# Designing a minibinder against ribosome-recycling factor

The target was ribosome-recycling factor from Buchnera aphidicola subsp. Baizongia pistaciae.

Target sequence: MERIKNFTSSKMDHCVHMFVNQLNTLRSSRASPSILDTILIDYLGQKIQLKKLSNIIVENVNTLRITLFDPKIKNNVEKAIISSKLDLIPIFINNYFQIKIPVLTEERRLQLIKLAKKMAENSRICIRNIRRLSNEKIKLFLKDKIISSDKERRLQHEVQDITNSYMEKINVILSKKEKDLLK

Starting binder: MDSFLEKYDFFMSLRNAAVEAILYLFDNGFTEEAEKLEDEIFERSEEARRKIFEELKKEIDEI

Modelled complex:
């Protein structure tokens, strides 16, 4: 009997985990210093990460500021950013680089939200199928007289509580992603 | 190992790749084609979904 509850919870948890992974493939337009983590600078004959040679901060939602510890490497840094294939154009202002991350169009945001909603609905279908199979097995145990009618009722209630918990997790996760995409 | 988890994870990875294609089509003005692919992936993949849940049925039958 505990095996049915563990089966239900484990499989539903995995469906939600895969939903989260799928949502993470939808790109955000927010600037983050981590975008530049892969950039290497040729410094003193060694390849060194840009983040170790500079202070990278988020100036605003779509803009990064890079302040170099050593101004002598300005041209190397500029060339490395341009050649990185991240489609970023650094602009040097005073003593720092400014990189603007392209803002998502309104149309693109709406499409990403639509896709996120479809991903959520497909995960809810998975949750419902797991509930259906669990309830079918509980009814089979009653039919085979392995459990009482009272125990069947309690187990079905527990399966429904587990289902409701994971459905709410999906709703919270989707709402959070929708807010992130609107920013 | 033909477990539910393996088949579900593979199905989800294929869907992720298709989402990238949908966005590419949309970005290049192929809106109708993007919508058709979106429907195919999310609305009309009943056969694949059914087969994946047959594996889950096998697992619960062993309980």
């Amino acid at each position: 009997m505990e095996r049915i509850k563990n089966f239900t919870s484990s499989k539903m948890d995995h469906c939600v985990h895969m939903f989260v992974n799928q949502l993470n493939t939808l790109r955000s337009s927010r600037a983050s210093p981590s975008i530049l983590d892969t950039i290497l600078i040729d410094y003193l004959g060694q390849k060194i990460q840009l983040k170790k040679l500079s202070n990278i901060i988020v100036e605003n939602v779509n803009t990064l500021r890079i302040t170099l510890f050593d101004p002598k490497i300005k041209n190397n840094v500029e060339k490395a950013i341009i050649s990185s294939k991240l489609d970023l154009i650094p602009i040097f202002i005073n003593n720092y680089f400014q990189i603007k991350i392209p803002v998502l169009t309104e149309e693109r945001r709406l499409q990403l939200i639509k896709l996120a909603k479809k991903m959520a609905e497909n995960s809810r279908i998975c949750i419902r199928n797991i509930r259906r199979l669990s309830n079918e097995k509980i009814k089979l145990f009653l039919k085979d007289k392995i459990i009482s009618s009272d125990k069947e009722r309690r187990l079905q209630h527990e399966v429904q509580d587990i289902t409701n918990s994971y459905m709410e997790k999906i709703n919270v996760i989707l709402s959070k992603k929708e807010k992130d995409l609107l920013k | 190992m033909d477990s539910f988890l393996e088949k579900y994870d593979f199905f989800m990875s294929l869907r992720n790749a298709a989402v990238e294609a949908i966005l590419y089509l949309f970005d290049n003005g192929f809106t109708e084609e993007a919508e058709k692919l979106e429907d195919e992936i999310f609305e009309r993949s009943e056969e694949a979904r059914r087969k994946i849940f047959e594996e889950l049925k096998k697992e619960i039958d062993e309980i």

All structures and outcomes here were predicted computationally, and none was tested experimentally.

## The hydrophobic face of the binder

The F42M/L56A replacements severely compromised predicted affinity for the target. In the binder's second helix, F42 had rested against target K118 and M119, and L56 against target F7, K11 and L133. The mutant had no reliable bound arrangement. Lost packing was a plausible cause, but neither replacement could be blamed alone.

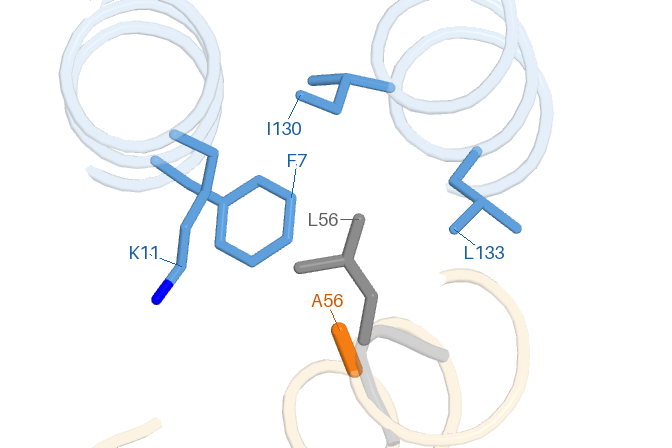
L56A overlaid on the earlier pose near target F7, K11 and L133, with the old side chain gray, the new one orange and target residues blue. Each close-up shows one of several predicted models, with close polar atoms joined by dashes; some don't hold up in repeat predictions, and the text doesn't count them.

For L23K/F53Y/E59K, predicted binding was far weaker than that of the starting design, and no clear pose emerged. Binder L23 had touched target R108, L112 and L115, while binder E59 had paired with target K11, so both new lysines probably faced like charges. Tyrosine also added a hydroxyl where binder F53 had met target C126 and N129.

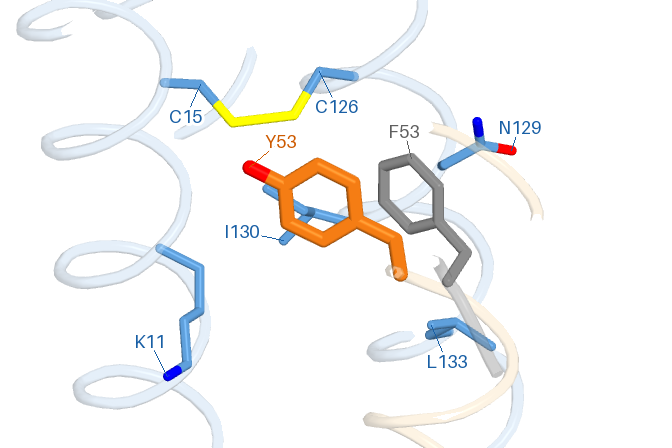
F53Y overlaid on the earlier pose near target C126, N129 and I130.

The I22A/L23F/F53L mutant's engagement with the target likely faded sharply. Binder I22 had made no lasting target contact, though it may have supported the binder's fold. The other replacements put a rigid ring beside target L112 and L115 and removed one beside target C126. Without a dependable pose, poor fit remained a guess.

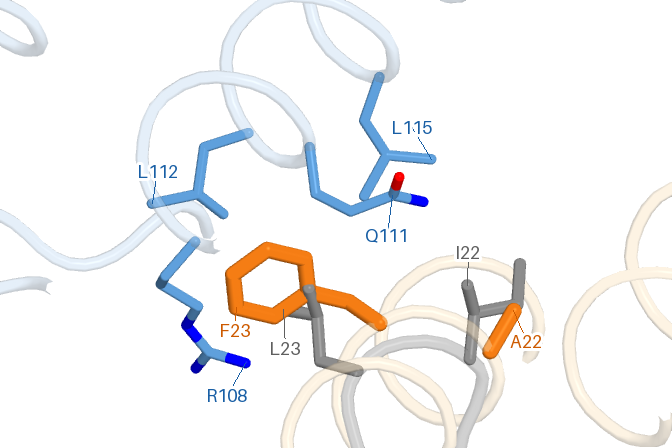
L23F and I22A overlaid on the earlier pose near target R108, L112 and L115.

For F26I/F42L/D61L, the predicted binding outlook was strongly negative, with no settled complex. The binder gave up the rings that had covered target Q111 (F26) and target K118 and M119 (F42), and smaller branched side chains may have covered them poorly. Binder D61's hydrogen bond to target K137 had involved backbone, making that replacement harder to interpret.

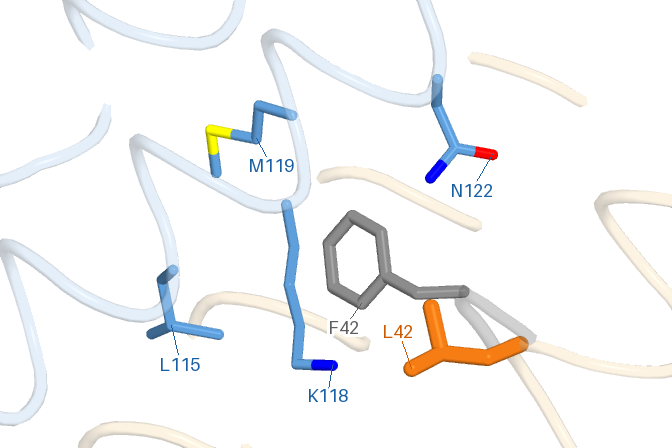
F42L overlaid on the earlier pose near target K118 and M119.

Between the starting design and F42M/F53A/E59D, the better predicted binder was by far the starting design. The mutant could not be placed reliably. Alanine removed most of the side chain that had met target C126 and N129, methionine replaced the ring against target M119, and aspartate shortened the acid that had reached target K11.

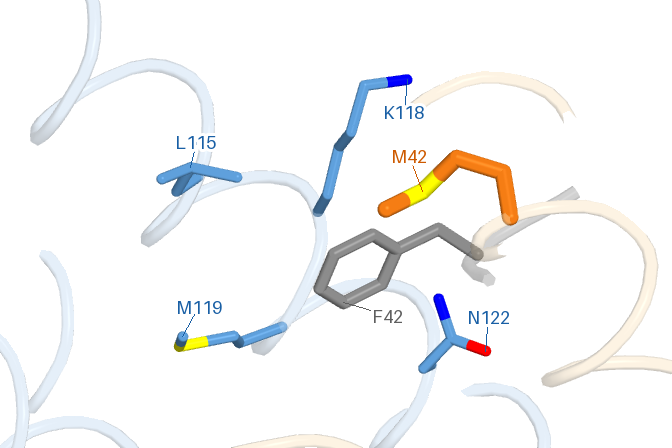
F42M overlaid on the earlier pose near target K118 and M119.

## The first helix and the charged rim

Grafting R15Y/L23M/D39L onto the starting design loosened its predicted grip. Binder Y15 kept arginine's hydrogen bond to target N122, but binder M23 left target R108 and L115 for L26, retaining L112. Binder L39 lost aspartate's faint contact with target K118. Binder E43's salt bridge to that lysine and F42's contact with target M119 also disappeared, suggesting a less snug fit along this helix.

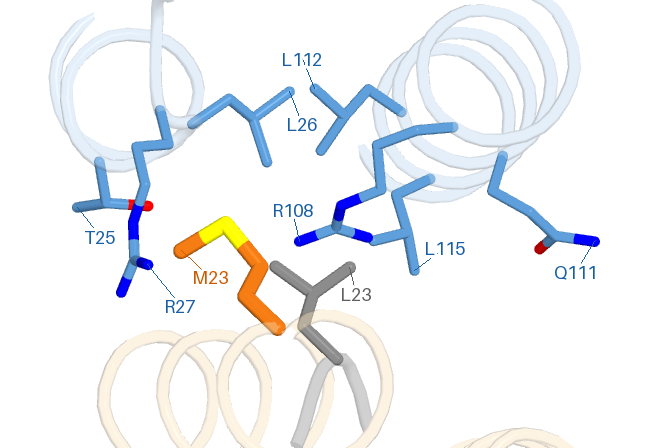
L23M near target L26, R108, L112 and L115.

The Y8E/M12F replacements greatly reduced predicted affinity. Binder Y8 had lain across target C15, M18 and C126, whereas glutamate reached only M18, probably a poor use of charge on a nonpolar patch. Binder F12 kept methionine's contacts and added target N21 and T25, but the hydrogen bonds from binder D9 to target H14 and binder R15 to target N122 were lost.

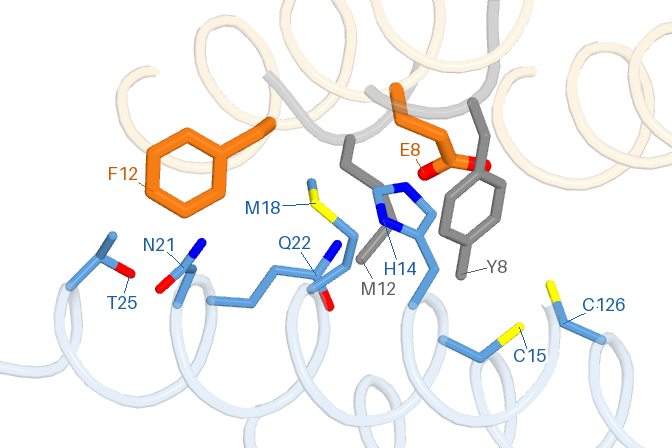
M12F and Y8E near target C15, M18, Q22 and C126.

With D27H/E38K/E43Q, modelled binding was much weaker than that of the starting design, and the pose was uncertain. Binder D27 had formed a salt bridge with target R108, binder E38 with target K114 and K118, and binder E43 with target K118. Removing these acids together while adding a lysine probably made the binder a poor match for this basic stretch.

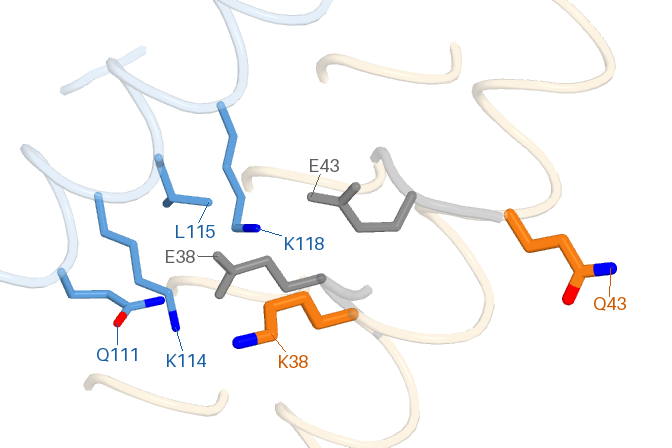
E38K and E43Q overlaid on the earlier pose near target K114 and K118.

The L5I/M12V/F26R mutant's engagement likely fell steeply, leaving no trustworthy pose. Binder L5 had contacted target H14, binder M12 target M18 and Q22, and binder F26 target Q111. Isoleucine and valine branch close to the backbone and may have fitted these sites poorly, while arginine brought positive charge toward an already basic region.

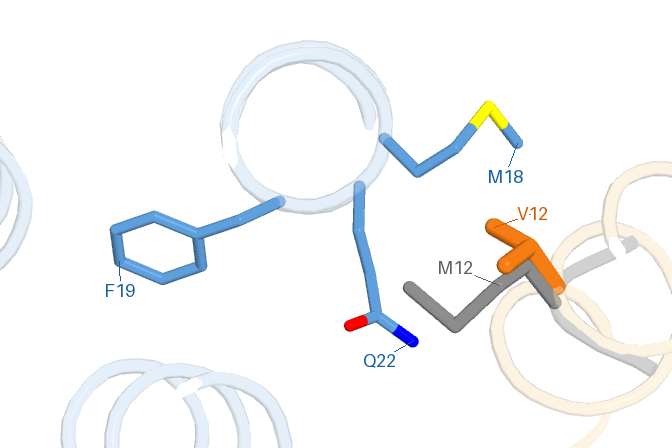
M12V overlaid on the earlier pose near target M18, F19 and Q22.

The computed binding outlook for N16D/E38D was very poor, and no convincing complex formed. Binder N16 had hydrogen-bonded to target Q22, and aspartate lacks its amide donor. Binder D38 kept its charge but had less chain to lay against target K114, L115 and K118. Either change could have mattered.

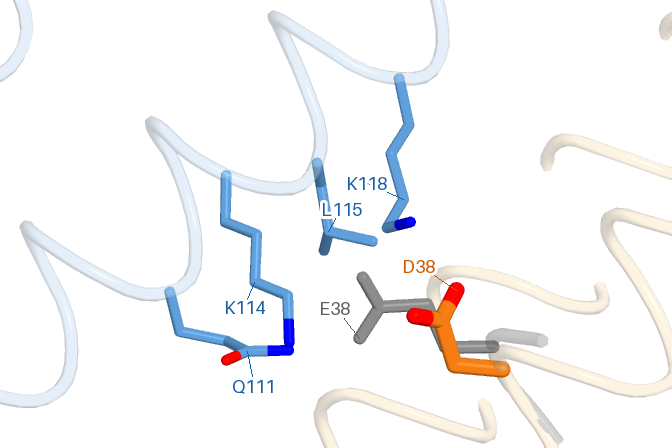
E38D overlaid on the earlier pose near target K114, L115 and K118.

Of the starting design and T31N/E38M/L56A, the better predicted binder was the mutant, which became the best design so far. Binder N31 hydrogen-bonded to target E107, where threonine had lacked a steady partner. Binder M38 gave up glutamate's salt bridges but still lay against target K114, L115 and K118, plausibly because lysine stems offer nonpolar surface too. Binder E35 now paired with target K114, and binder V19 and F42 gained contact with target L115. Binder A56 retained only target F7, so the smaller residue was acceptable in this combination.

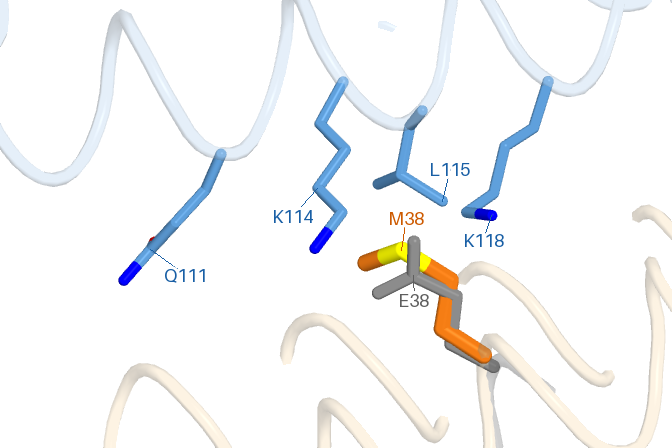
E38M near target K114, L115 and K118.

## The surface around target C126

Adding I22V/F26Q/F53A to the best design so far drastically loosened its predicted grip. Binder I22 had only grazed target L115, but binder F26 had covered target Q111, and binder F53 target C126, N129 and I130. Losing those large nonpolar side chains was a likely cause, though there was no reliable pose to confirm it.

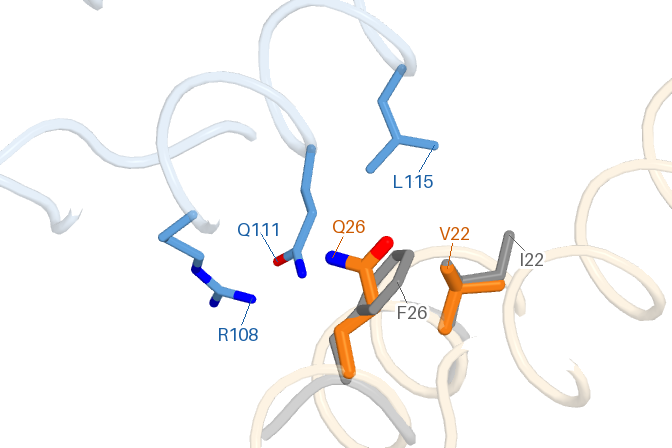
F26Q and I22V overlaid on the earlier pose near target Q111 and L115.

The V19I/R49Y/D61Q replacements cut predicted affinity sharply. Binder I19 kept target M119 but exchanged L115 for Q22. Binder Y49 leaned on target I125 and C126 without arginine's hydrogen bond to target N122, and binder Q61 lost the backbone bond to target K137, merely brushing E136. Binder F4 also switched from target K11 to L133, suggesting a broader shift in how the binder sat.

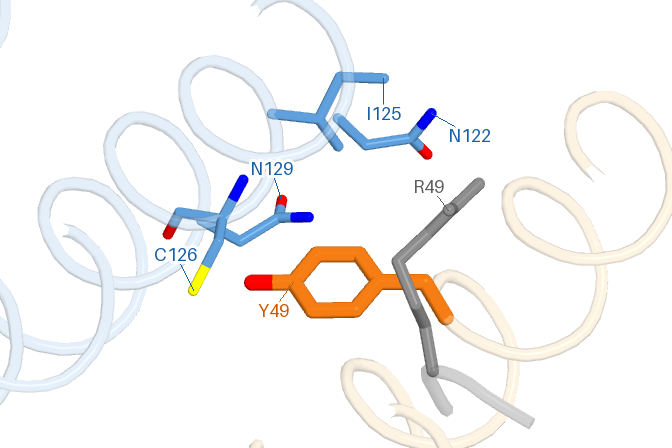
R49Y near target N122, I125 and C126.

For L5E/F53M, predicted binding was stronger than that of the best design so far, and both replacements were carried forward. Binder E5 preserved leucine's contact with target H14 and added a salt bridge to target K11, a plausible source of the gain. Binder M53 stayed against target N129 and I130 but lost C126. Its flexible chain apparently stood in for the ring, although the two effects were not separated.

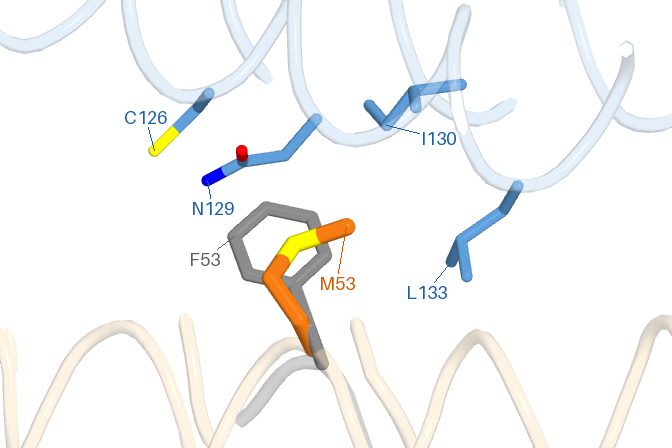
F53M near target C126, N129 and I130.

## The ends of the interface and its polar middle

The I22A/F26L/A56I mutant's engagement likely weakened greatly. It trimmed binder I22, which had skimmed target L115, removed the ring against target Q111, and put a branched side chain beside target F7. No well-defined complex emerged, so the contacts could not show which change mattered.

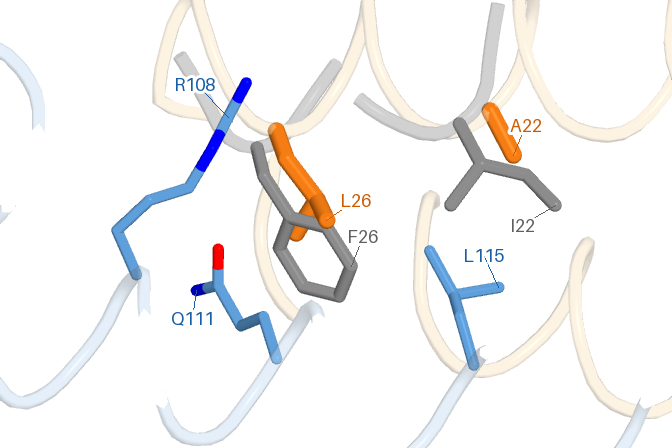
F26L and I22A overlaid on the earlier pose near target Q111 and L115.

For M38H/I60Y/I63R, the predicted binding outlook was strongly unfavorable, with the pose unresolved. Histidine put a polar ring where binder M38 had lain along target K114, L115 and K118. Tyrosine may have crowded binder I60's site among target F7, S134 and K137. Binder I63 had touched target R3, I4 and K137, where arginine risked charge repulsion.

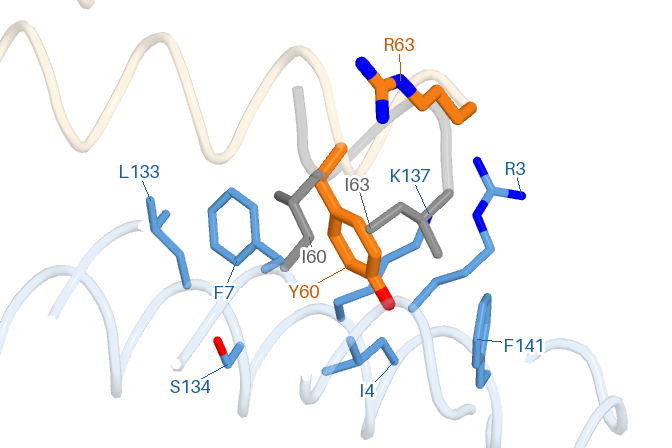
I60Y and I63R overlaid on the earlier pose near target R3, F7 and K137.

Between the best design so far and N16S/D39E, the former was by far the better predicted binder. Serine may have been too short to preserve binder N16's hydrogen bond to target Q22, while binder D39 had made only glancing contact with target K118. The mutant's uncertain placement left that explanation tentative.

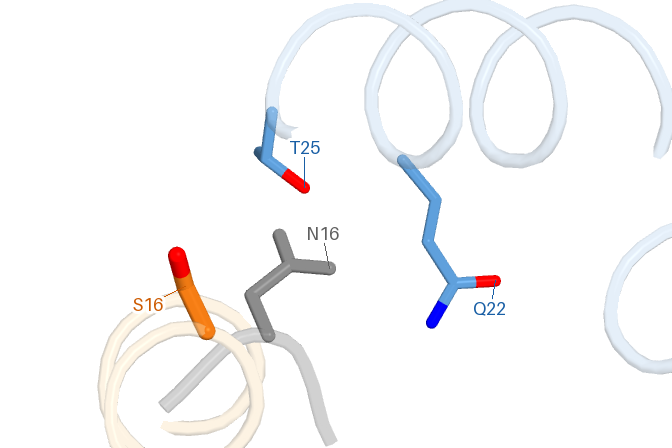
N16S overlaid on the earlier pose near target Q22 and T25.

Grafting R15L/V19I/R49Q onto the best design so far improved its predicted grip, and all three replacements were kept. Binder Q49 retained arginine's hydrogen bond to target N122 and its packing against I125 and C126, while adding bonds to the target backbone at N122 and C126. That close polar fit may have driven the gain. Binder L15 largely withdrew from target Q22 and N122, and binder I19 kept valine's contacts with target L115 and M119. Elsewhere, binder D39 took over from E43 as the salt-bridge partner of target K118.

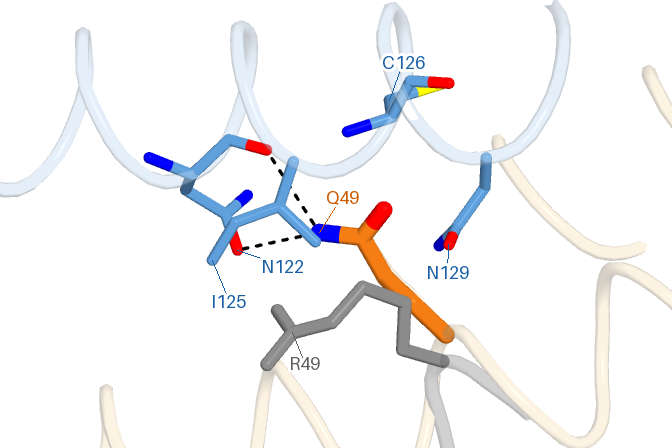
R49Q near target N122, I125 and C126.

## What this target wants from a binder

The best design overall carried L5E/R15L/V19I/T31N/E38M/R49Q/F53M/L56A and was predicted to bind far better than the start.

Final binder: MDSFEEKYDFFMSLLNAAIEAILYLFDNGFNEEAEKLMDEIFERSEEAQRKIMEEAKKEIDEI

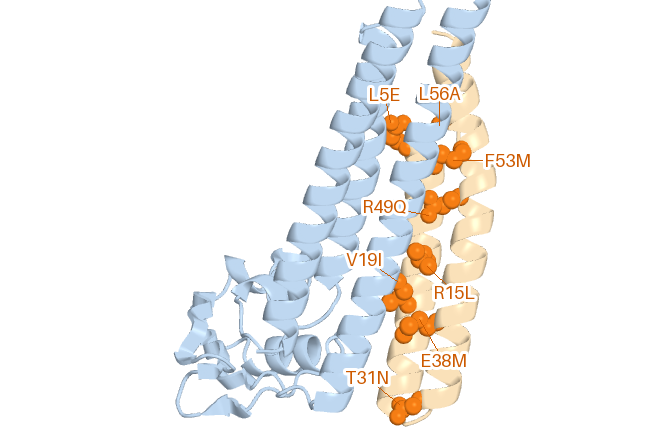
The final complex, with the target pale blue, the binder pale orange and side chains changed from the start as orange spheres.

The predictions favored a long, mostly nonpolar binder face: aromatic rings at Y8, F26 and F42, flexible methionines at 12, 38 and 53, and aliphatic side chains at 19, 23, 60 and 63. In the middle, they favored amides at binder N16 and Q49, hydrogen-bonded to target Q22 and N122. Around the rim, they favored binder acids facing target bases: E5 and E59 toward target K11, D27 toward target R108, E35 toward target K114, and D39 toward target K118.

They disfavored mutants that added positive charge near those bases, removed the rings at binder positions 8, 26 or 42, or replaced binder N16. Every mutant combined replacements, however, so these preferences remained inferences. L56A and V19I each appeared in both a much poorer design and an improved one, showing that a replacement could not be judged from one combination alone.